Nanobody replacements against a Uma2 family endonuclease

The target was a Uma2 family endonuclease from Chryseolinea soli, possibly a single domain of the protein, and the binder was a 116-residue nanobody.

Target sequence: MLLPDLMVIAKANRTIIKEDAIHGRPDMIIEIFSPRESFHEARKRVLYQRFQIPEYHMVSPKTKETVSFILKDGKYTMSAYAHGKLHSAFLGNHTFEF

Starting nanobody: EVQLVESGGGQVETGGSLRLSCQASGSIDSIILMAWFRQRPGKEREFVATIWLGSGSATYGSSVKGRFTISRDNAKSTVYLQMNSLKPEDTAVYYCYAFLVDDESWGQGTQVTVSS

Predicted starting complex, target first:
């Protein structure tokens, strides 16, 4: 079982947060991407797509590359590719700079 | 789907140089980054270098940093690994890897042998 580096759960969806685990799907996942572990990251993306996580971001802190995916018809589509920025529709179309 | 074909492997003396090529074909627009991994005799497959095809940003494994350079030619759908100052411990099968929007792909590998 894979654990994401960061989960974001909307306040309206907080009922999936239980004392022992998350019982449901988060609204967004952010993974810290390491190029040396890129094949593990490919496996994680397949899993997150299978669970239908609406928004998924890969962030490489070293290169500042960010790749963002949204579900479209049950499959991830790349919604953004950015450098030093992360854009999230789920978080009110806000762009985070780093 | 994407196919990857490596070339440029071979035998070289310590201190020598080789240049590996990896040509991608198929659904190449789906490739986000490409990488080189290697498997030394009796060892697990290990990371060598990666390059983001959009920006050209590269990252290297600590054992090859300063000696190896990854580069791209997007017009030819090809990624290169320039290997300089080769050492016997660089002897390995070198694999090309592609990270796609919805999948991944591996090449079949090319042997590099560095003799003392």
């Amino acid at each position: 079982m894979l654990l994401p580096d960061l989960m974001v759960i909307a306040k309206a969806n907080r009922t999936i947060i239980k004392e022992d685990a998350i019982h449901g799907r988060p609204d967004m996942i952010i993974e810290i991407f390491s190029p040396r572990e890129s094949f593990h990251e490919a496996r994680k993306r397949v899993l997150y797509q299978r669970f239908q996580i609406p928004e998924y971001h890969m962030v490489s802190p070293k290169t500042k590359e960010t790749v963002s995916f949204i579900l479209k018809d049950g499959k991830y589509t790349m919604s953004a590719y950015a450098h030093g920025k992360l854009h999230s529709a789920f978080l009110g179309n806000h762009t985070f700079e780093f | 789907e994407v196919q990857l074909v490596e070339s440029g492997g071979g035998q070289v003396e310590t201190g020598g140089s080789l240049r590996l090529s990896c040509q991608a074909s198929g659904s190449i627009d789906s490739i986000i980054l490409m990488a080189w991994f290697r498997q030394r005799p009796g060892k697990e497959r290990e990371f060598v270098a990666t390059i983001w095809l959009g920006s050209g940003s590269a990252t290297y494994g600590s054992s090859v940093k300063g000696r190896f350079t990854i580069s791209r030619d997007n017009a030819k759908s090809t990624v290169y690994l320039q290997m300089n100052s080769l050492k016997p411990e660089d002897t390995a099968v070198y694999y090309c890897y592609a990270f796609l929007v919805d999948d991944e792909s591996w090449g079949q590998g090319t042997q590099v042998t560095v003799s003392s």

The site spanned a helical stretch of the target from Ser38 to Arg45, strand residues including Met58, Glu65 and Met78, and nearby loops. Numbering runs sequentially along each chain, without an antibody scheme. All structures, and all verdicts on whether binding rose, fell or held, came from computation rather than experiment. The starting nanobody could not be placed reliably on the target. Each mutant was made from, and compared with, the best design so far, called the current lead.

1. Leu100Thr, in the nanobody's CDR3 loop, gave a better predicted binder. The complex now took on a defined arrangement, with the backbone of Thr100 hydrogen-bonded to the target's Arg45. Since that bond did not involve the side chain, the smaller, more polar threonine may have acted indirectly, by suiting the loop's shape or exposure. This mutant became the current lead.

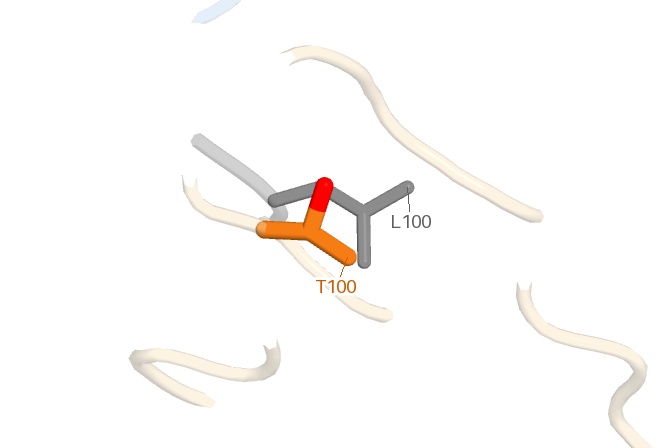
Leu100Thr, with no target residue near enough to draw; close-ups show the old side chain in gray, the new one in orange and target residues in blue. In every panel, a dashed line is a polar contact in that particular model; some don't hold up in repeat predictions, and the text doesn't count them.

2. Ser57Pro, in CDR2, was expected to hurt binding. Serine had rested against the target's Thr63, but with proline the model no longer settled on a position for the nanobody. Proline restricts the backbone and lacks an amide hydrogen, which may have distorted the loop.

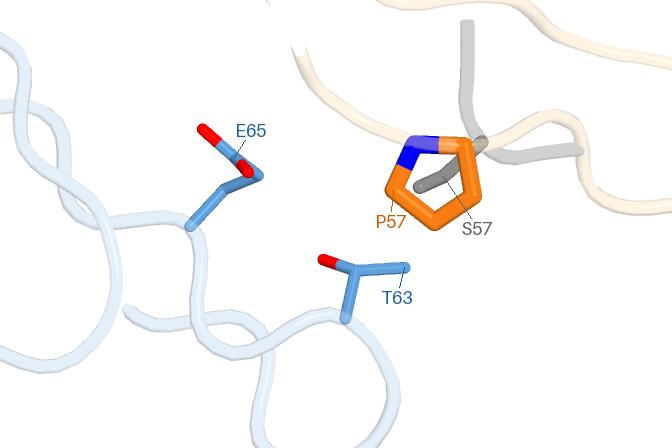
Ser57Pro beside the target's Thr63 and Glu65.

3. Phe99Ala with Val101Met, both in CDR3, was predicted to diminish binding sharply. Phe99 had lain against the target's Ala42, Arg45 and Met58, while Val101 touched target Met78 and hydrogen-bonded to Arg45 through its backbone. No dependable complex remained. Losing the aromatic ring was a plausible cause, though the two replacements were not separated.

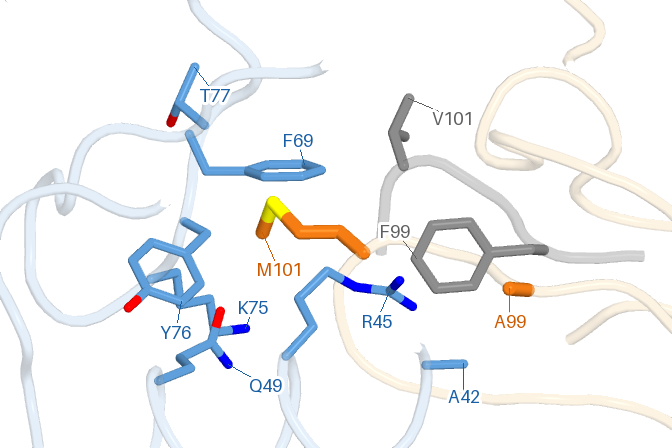
Phe99Ala and Val101Met amid target residues including Ala42, Arg45 and Phe69.

4. The CDR3 pair Val101Phe and Glu104Met made a far poorer predicted binder. Val101 had adjoined the target's Met78 and Arg45, and Glu104 its Ala42; afterwards the binding mode was uncertain. A rigid ring at 101 might have fitted badly, or the loop might have needed the charge at 104.

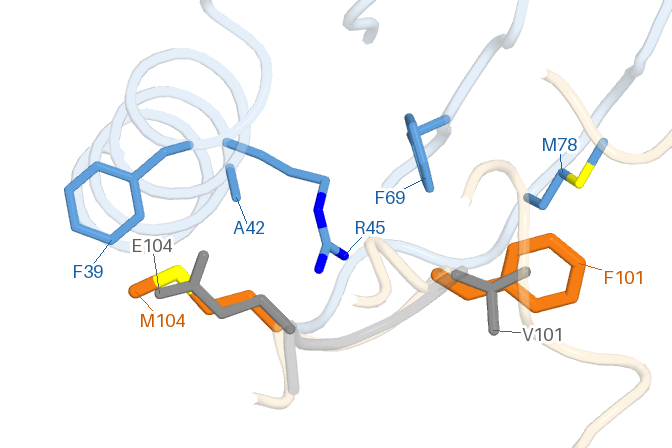
Val101Phe and Glu104Met near the target's Phe39, Ala42, Arg45, Phe69 and Met78.

5. Asp102Thr, also in CDR3, was expected to leave affinity about the same. Both side chains only grazed the target's Arg45, so the aspartate's negative charge apparently contributed little despite the nearby arginine. The current lead kept Asp102.

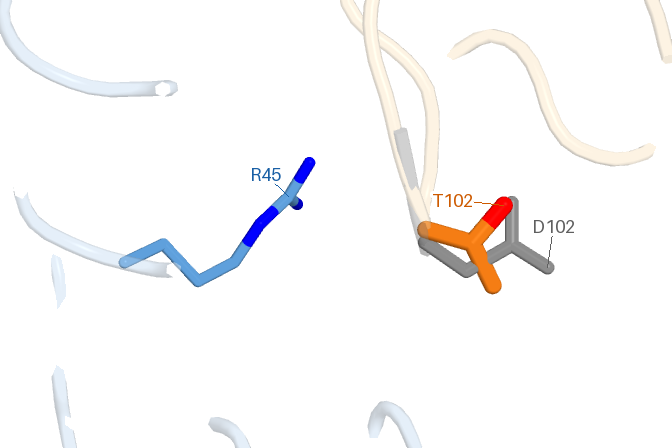
Asp102Thr next to the target's Arg45.

6. Phe99Tyr was predicted to boost binding. The ring preserved its contacts with the target's Ala42, Arg45 and Met58, and the residue now also reached Glu41 and hydrogen-bonded to Arg45. Tyrosine probably suited this partly charged surface by adding a polar group without giving up nonpolar area. Elsewhere, the nanobody's Trp52 gained contact with target Met58 and Thr63, including a hydrogen bond to the latter, while its Asp103 lost a backbone bond to Arg45. Tyr99 was carried forward.

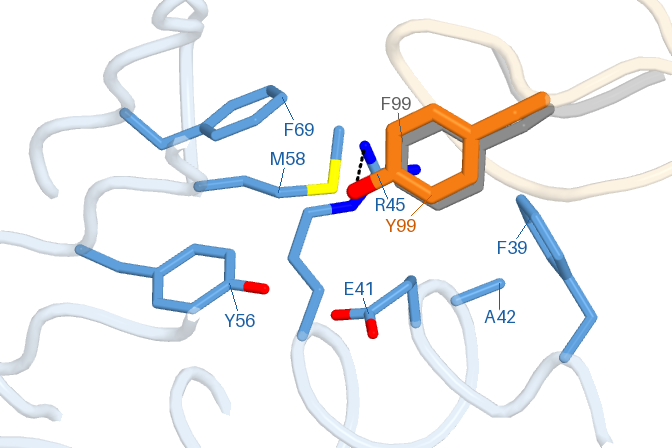
Phe99Tyr among target residues including Glu41, Ala42, Arg45 and Met58.

7. Tyr97Arg, at the base of CDR3, was expected to reduce affinity greatly. Tyr97 had leaned on the target's Phe39, and without it the nanobody had no trustworthy placement. A flexible, charged side chain was presumably a poor substitute for one ring meeting another.

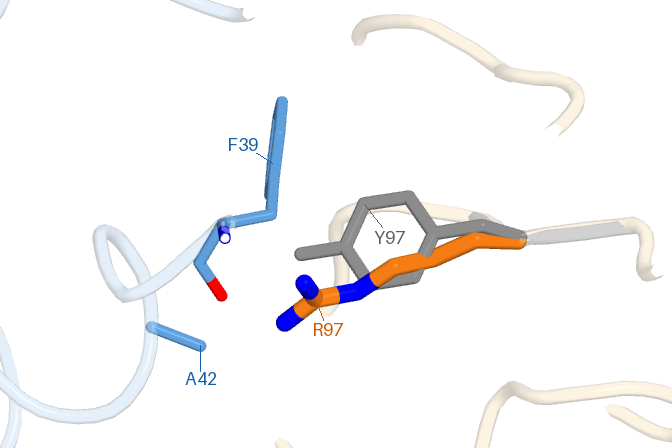
Tyr97Arg laid onto the earlier design's pose, with the target's Phe39 and Ala42.

8. Combining Trp52Tyr in CDR2 with Tyr97Leu yielded a much poorer predicted binder. Trp52 had covered the target's Phe33, Met58, Ser60, Thr63, Glu65, Val67 and Tyr81 and hydrogen-bonded to Thr63, while Tyr97 met target Phe39. The mutant found no convincing fit. Both replacements shrank a hydrophobic contact surface, so either could have been responsible.

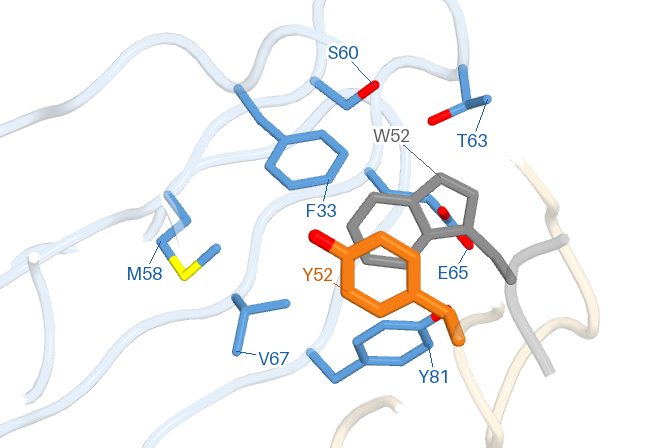
Trp52Tyr with surrounding target residues, including Phe33, Met58, Thr63 and Val67.

9. Ser57Arg together with Val101Arg was expected to enhance affinity. Arg57 still touched the target's Thr63, and added a salt bridge to Glu65 and a hydrogen bond to His83. Arg101 stayed against target Met78, although the backbone bond from this position to Arg45 disappeared. In addition, the nanobody's Phe37 reached target Ser38, and its Thr50 moved from target Pro35 to Phe33. The new charge pair offered an attractive explanation, but neither arginine was tested alone. Both entered the current lead.

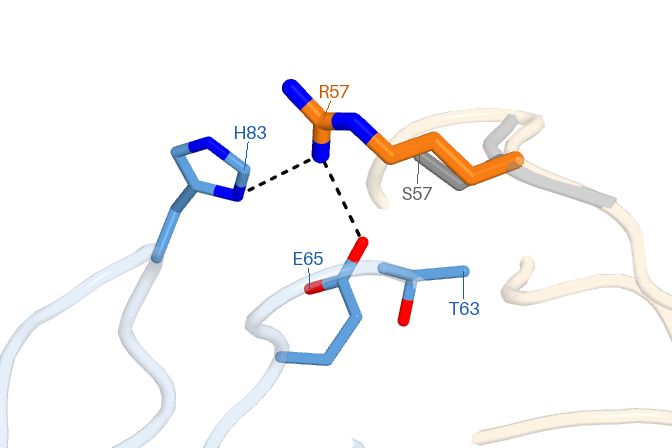
Ser57Arg with the target's Thr63, Glu65 and His83.

10. Tyr97Asp was predicted to diminish binding severely. The contact with the target's Phe39 gave way to an unresolved complex. Since side chains of both charges had now fared badly here, the likely problem was the loss of an aromatic partner for Phe39, whatever the sign of the charge.

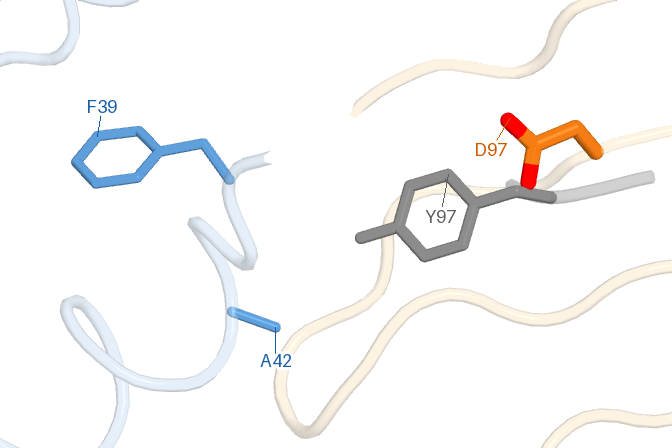
Tyr97Asp near the target's Phe39 and Ala42.

11. Ile32Leu in CDR1, paired with Ser55Val in CDR2, was expected to hurt binding badly. Ile32 had nestled against the target's Val67 and Met78, and Ser55 had hydrogen-bonded to its Glu65. The mutant could not be positioned with any certainty. Valine has no hydroxyl to offer the glutamate, and leucine branches differently from isoleucine, so either modest change could have mattered.

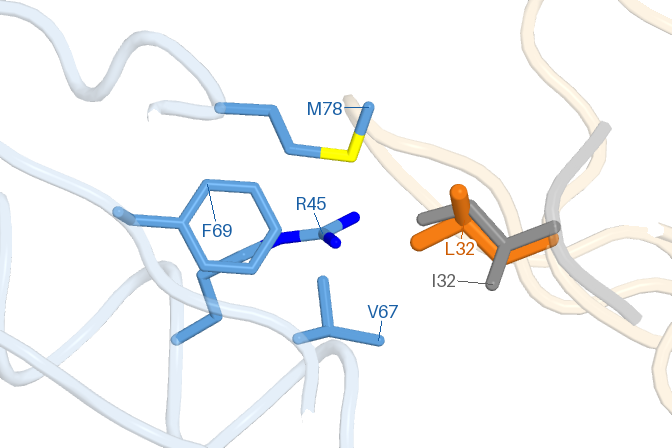
Ile32Leu beside the target's Arg45, Val67, Phe69 and Met78.

12. With Trp52Leu and Gly54Val, both in CDR2, the nanobody was a far poorer predicted binder. Trp52 had spread across the target's Met58, Val67 and their neighbors, whereas Gly54 had merely brushed Tyr81. No clear binding mode survived. Leucine could supply neither the broad ring nor its hydrogen bond, though a branched residue at 54 may also have strained the loop.

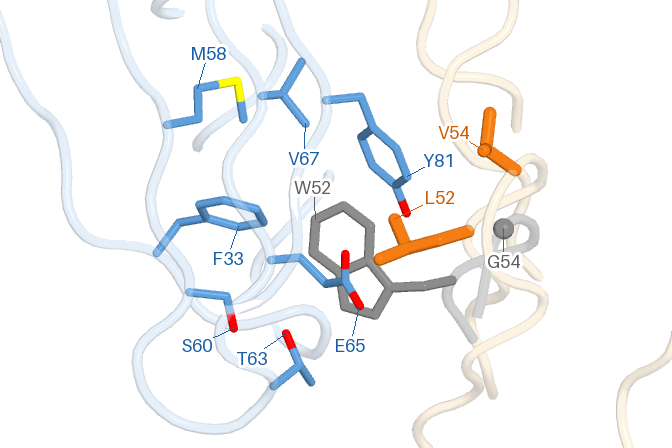
Trp52Leu and Gly54Val facing target residues including Met58, Thr63, Val67 and Tyr81.

13. Tyr99Ala was expected to reduce affinity drastically. Tyrosine had touched the target's Phe39, Glu41, Ala42, Arg45 and Met58, with a hydrogen bond to Arg45, and the alanine mutant had no reliable placement. This single replacement suggested that the ring was an anchor, and that its loss could have sufficed to explain mutant 3.

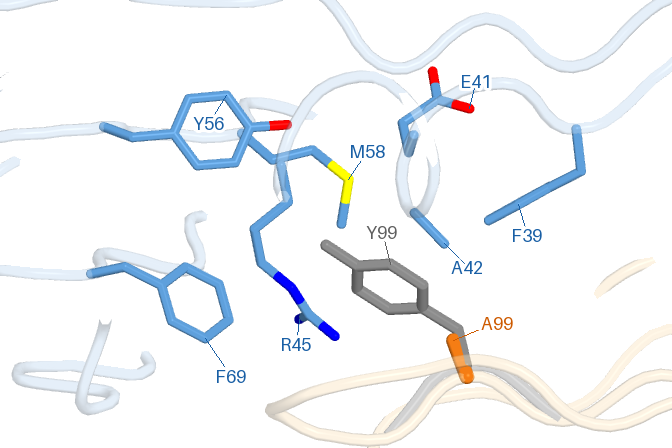
Tyr99Ala laid onto the earlier design's pose, with target residues including Glu41, Ala42, Arg45 and Met58.

14. Leu33Gln in CDR1, along with Arg101Met, was predicted to diminish binding greatly. The nanobody's Leu33 had sat against the target's Phe33 and Phe39, and Arg101 against its Met78. The modelled complex became uncertain. A polar amide between phenyl rings seemed a likely liability, but methionine at 101 was never tried alone and could not be cleared.

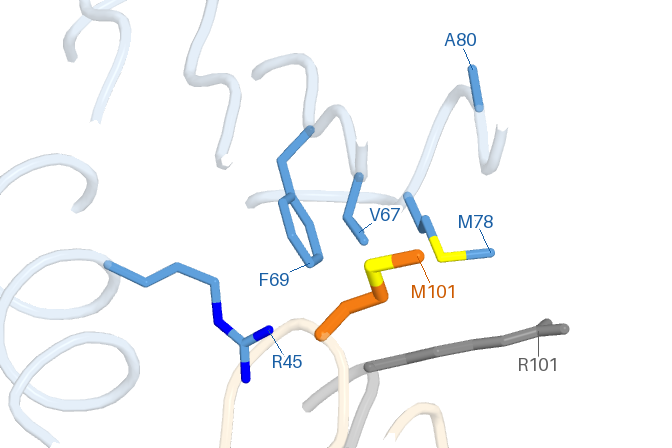
Arg101Met laid onto the earlier design's pose, with target residues including Arg45, Phe69 and Met78.

15. Leu33Val gave a poorer predicted binder. The shorter valine lost the target's Phe39 and only skimmed its Phe33. Neighboring contacts shifted too: the nanobody's Tyr97 gained a hydrogen bond to the backbone of target Ser38, but Trp52 lost its bond to target Thr63. Hydrophobic character alone was apparently insufficient at 33 without enough reach.

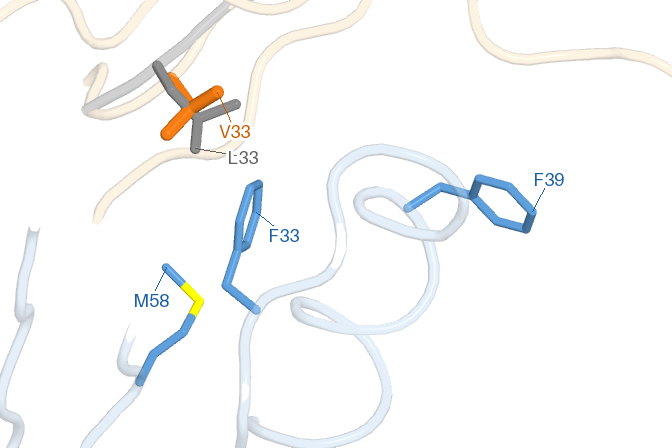
Leu33Val with the target's Phe33, Phe39 and Met58.

16. Trp52Gln was expected to hurt binding severely. The tryptophan's broad footprint, including the target's Phe33, Met58 and Val67, was replaced by no credible fit at all. Glutamine can also donate a hydrogen bond, so the result pointed to the large indole surface as the important feature, consistent with the pairs containing tyrosine or leucine here.

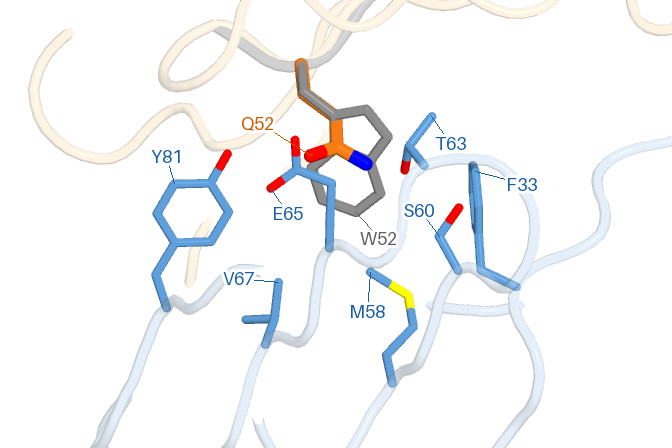
Trp52Gln laid onto the earlier design's pose, with target residues including Phe33, Met58, Thr63 and Val67.

17. Leu33Phe with Gly54Met was predicted to boost binding. The nanobody's new Phe33 kept contact with the target's Phe33 and exchanged Phe39 for Ser38 and Met58. Met54 lay against target Tyr81, which glycine had scarcely reached and Trp52 now left. The nanobody's Thr50 and Thr59 also met target Pro35, and its Trp106 met Phe39, while Phe37 lost target Ser38. Both larger side chains plausibly filled space beside nonpolar surfaces, though their shares were unknown. The pair joined the current lead.

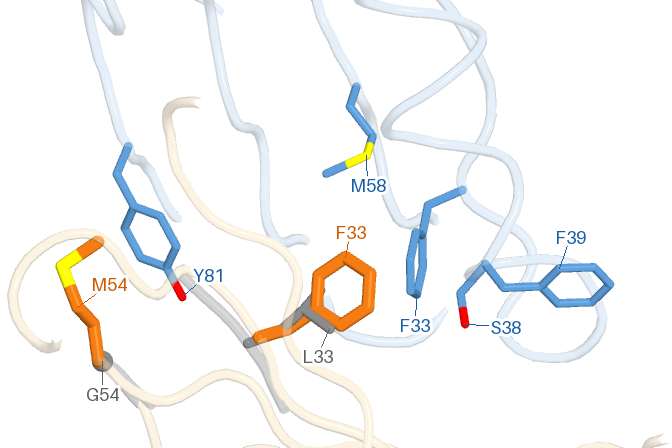
Leu33Phe and Gly54Met with the target's Phe33, Ser38, Phe39, Met58 and Tyr81.

18. Tyr99His plus Asp103Asn, in CDR3, made a much poorer predicted binder. Histidine retained the target's Glu41, Ala42 and the hydrogen bond to Arg45, but lost Met58, as did the nanobody's Phe33. Contacts with target Pro35 and Lys62 also thinned. Position 103 remained at the fringe of target Ala42 and Arg45. The smaller, more polar ring may have covered Met58 inadequately, although removing a negative charge near Arg45 could also have contributed.

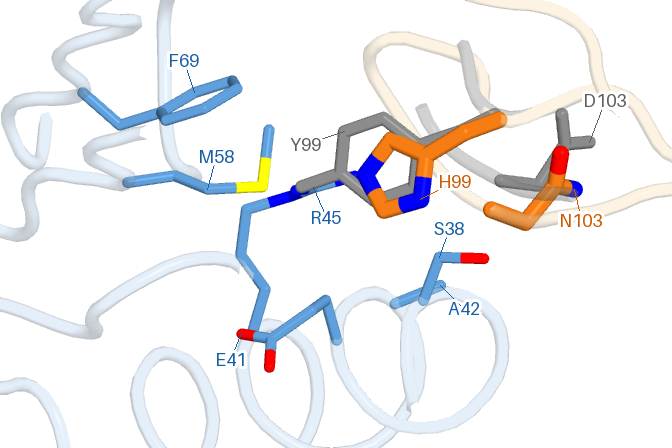
Tyr99His and Asp103Asn near target residues including Glu41, Ala42, Arg45 and Met58.

The best design overall was mutant 17, which carried Leu33Phe, Gly54Met, Ser57Arg, Phe99Tyr, Leu100Thr and Val101Arg. It was a far better predicted binder than the starting nanobody, with a confidently modelled interface.

Final nanobody: EVQLVESGGGQVETGGSLRLSCQASGSIDSIIFMAWFRQRPGKEREFVATIWLMSGRATYGSSVKGRFTISRDNAKSTVYLQMNSLKPEDTAVYYCYAYTRDDESWGQGTQVTVSS

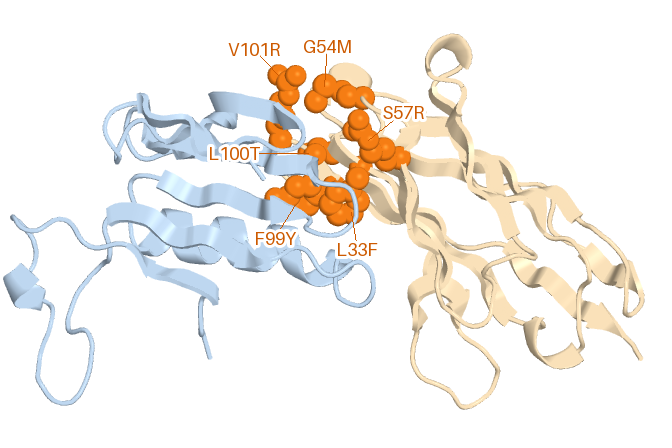
The whole final complex, with the target in pale blue, the nanobody in pale orange and side chains that differ from the start as orange spheres.

Against this target, the predictions favored an aromatic core. Nanobody Trp52 covered the target's Phe33, Met58 and Val67, Tyr97 met its Phe39, and Tyr99 linked its helix to Met58 while hydrogen-bonding to Arg45. Nanobody position 33 favored a sizeable hydrophobic side chain: leucine over valine, and phenylalanine in combination with Met54 against target Tyr81.

Around that core, the favored design offered Ser55 and Arg57 to the target's Glu65, Ile32 and Arg101 to its Met78, and the backbone of residues 100 to 102 to its Arg45. Threonine was preferred to leucine at 100, and 102 tolerated either aspartate or threonine. Support for the nanobody's side chains at 32, 54, 55 and 101, and for arginine at 57, rested on paired replacements and was less certain. The predictions argued against shrinking the rings at 52 or 99, placing a charge at 97, shortening the side chain at 33, or putting proline at 57.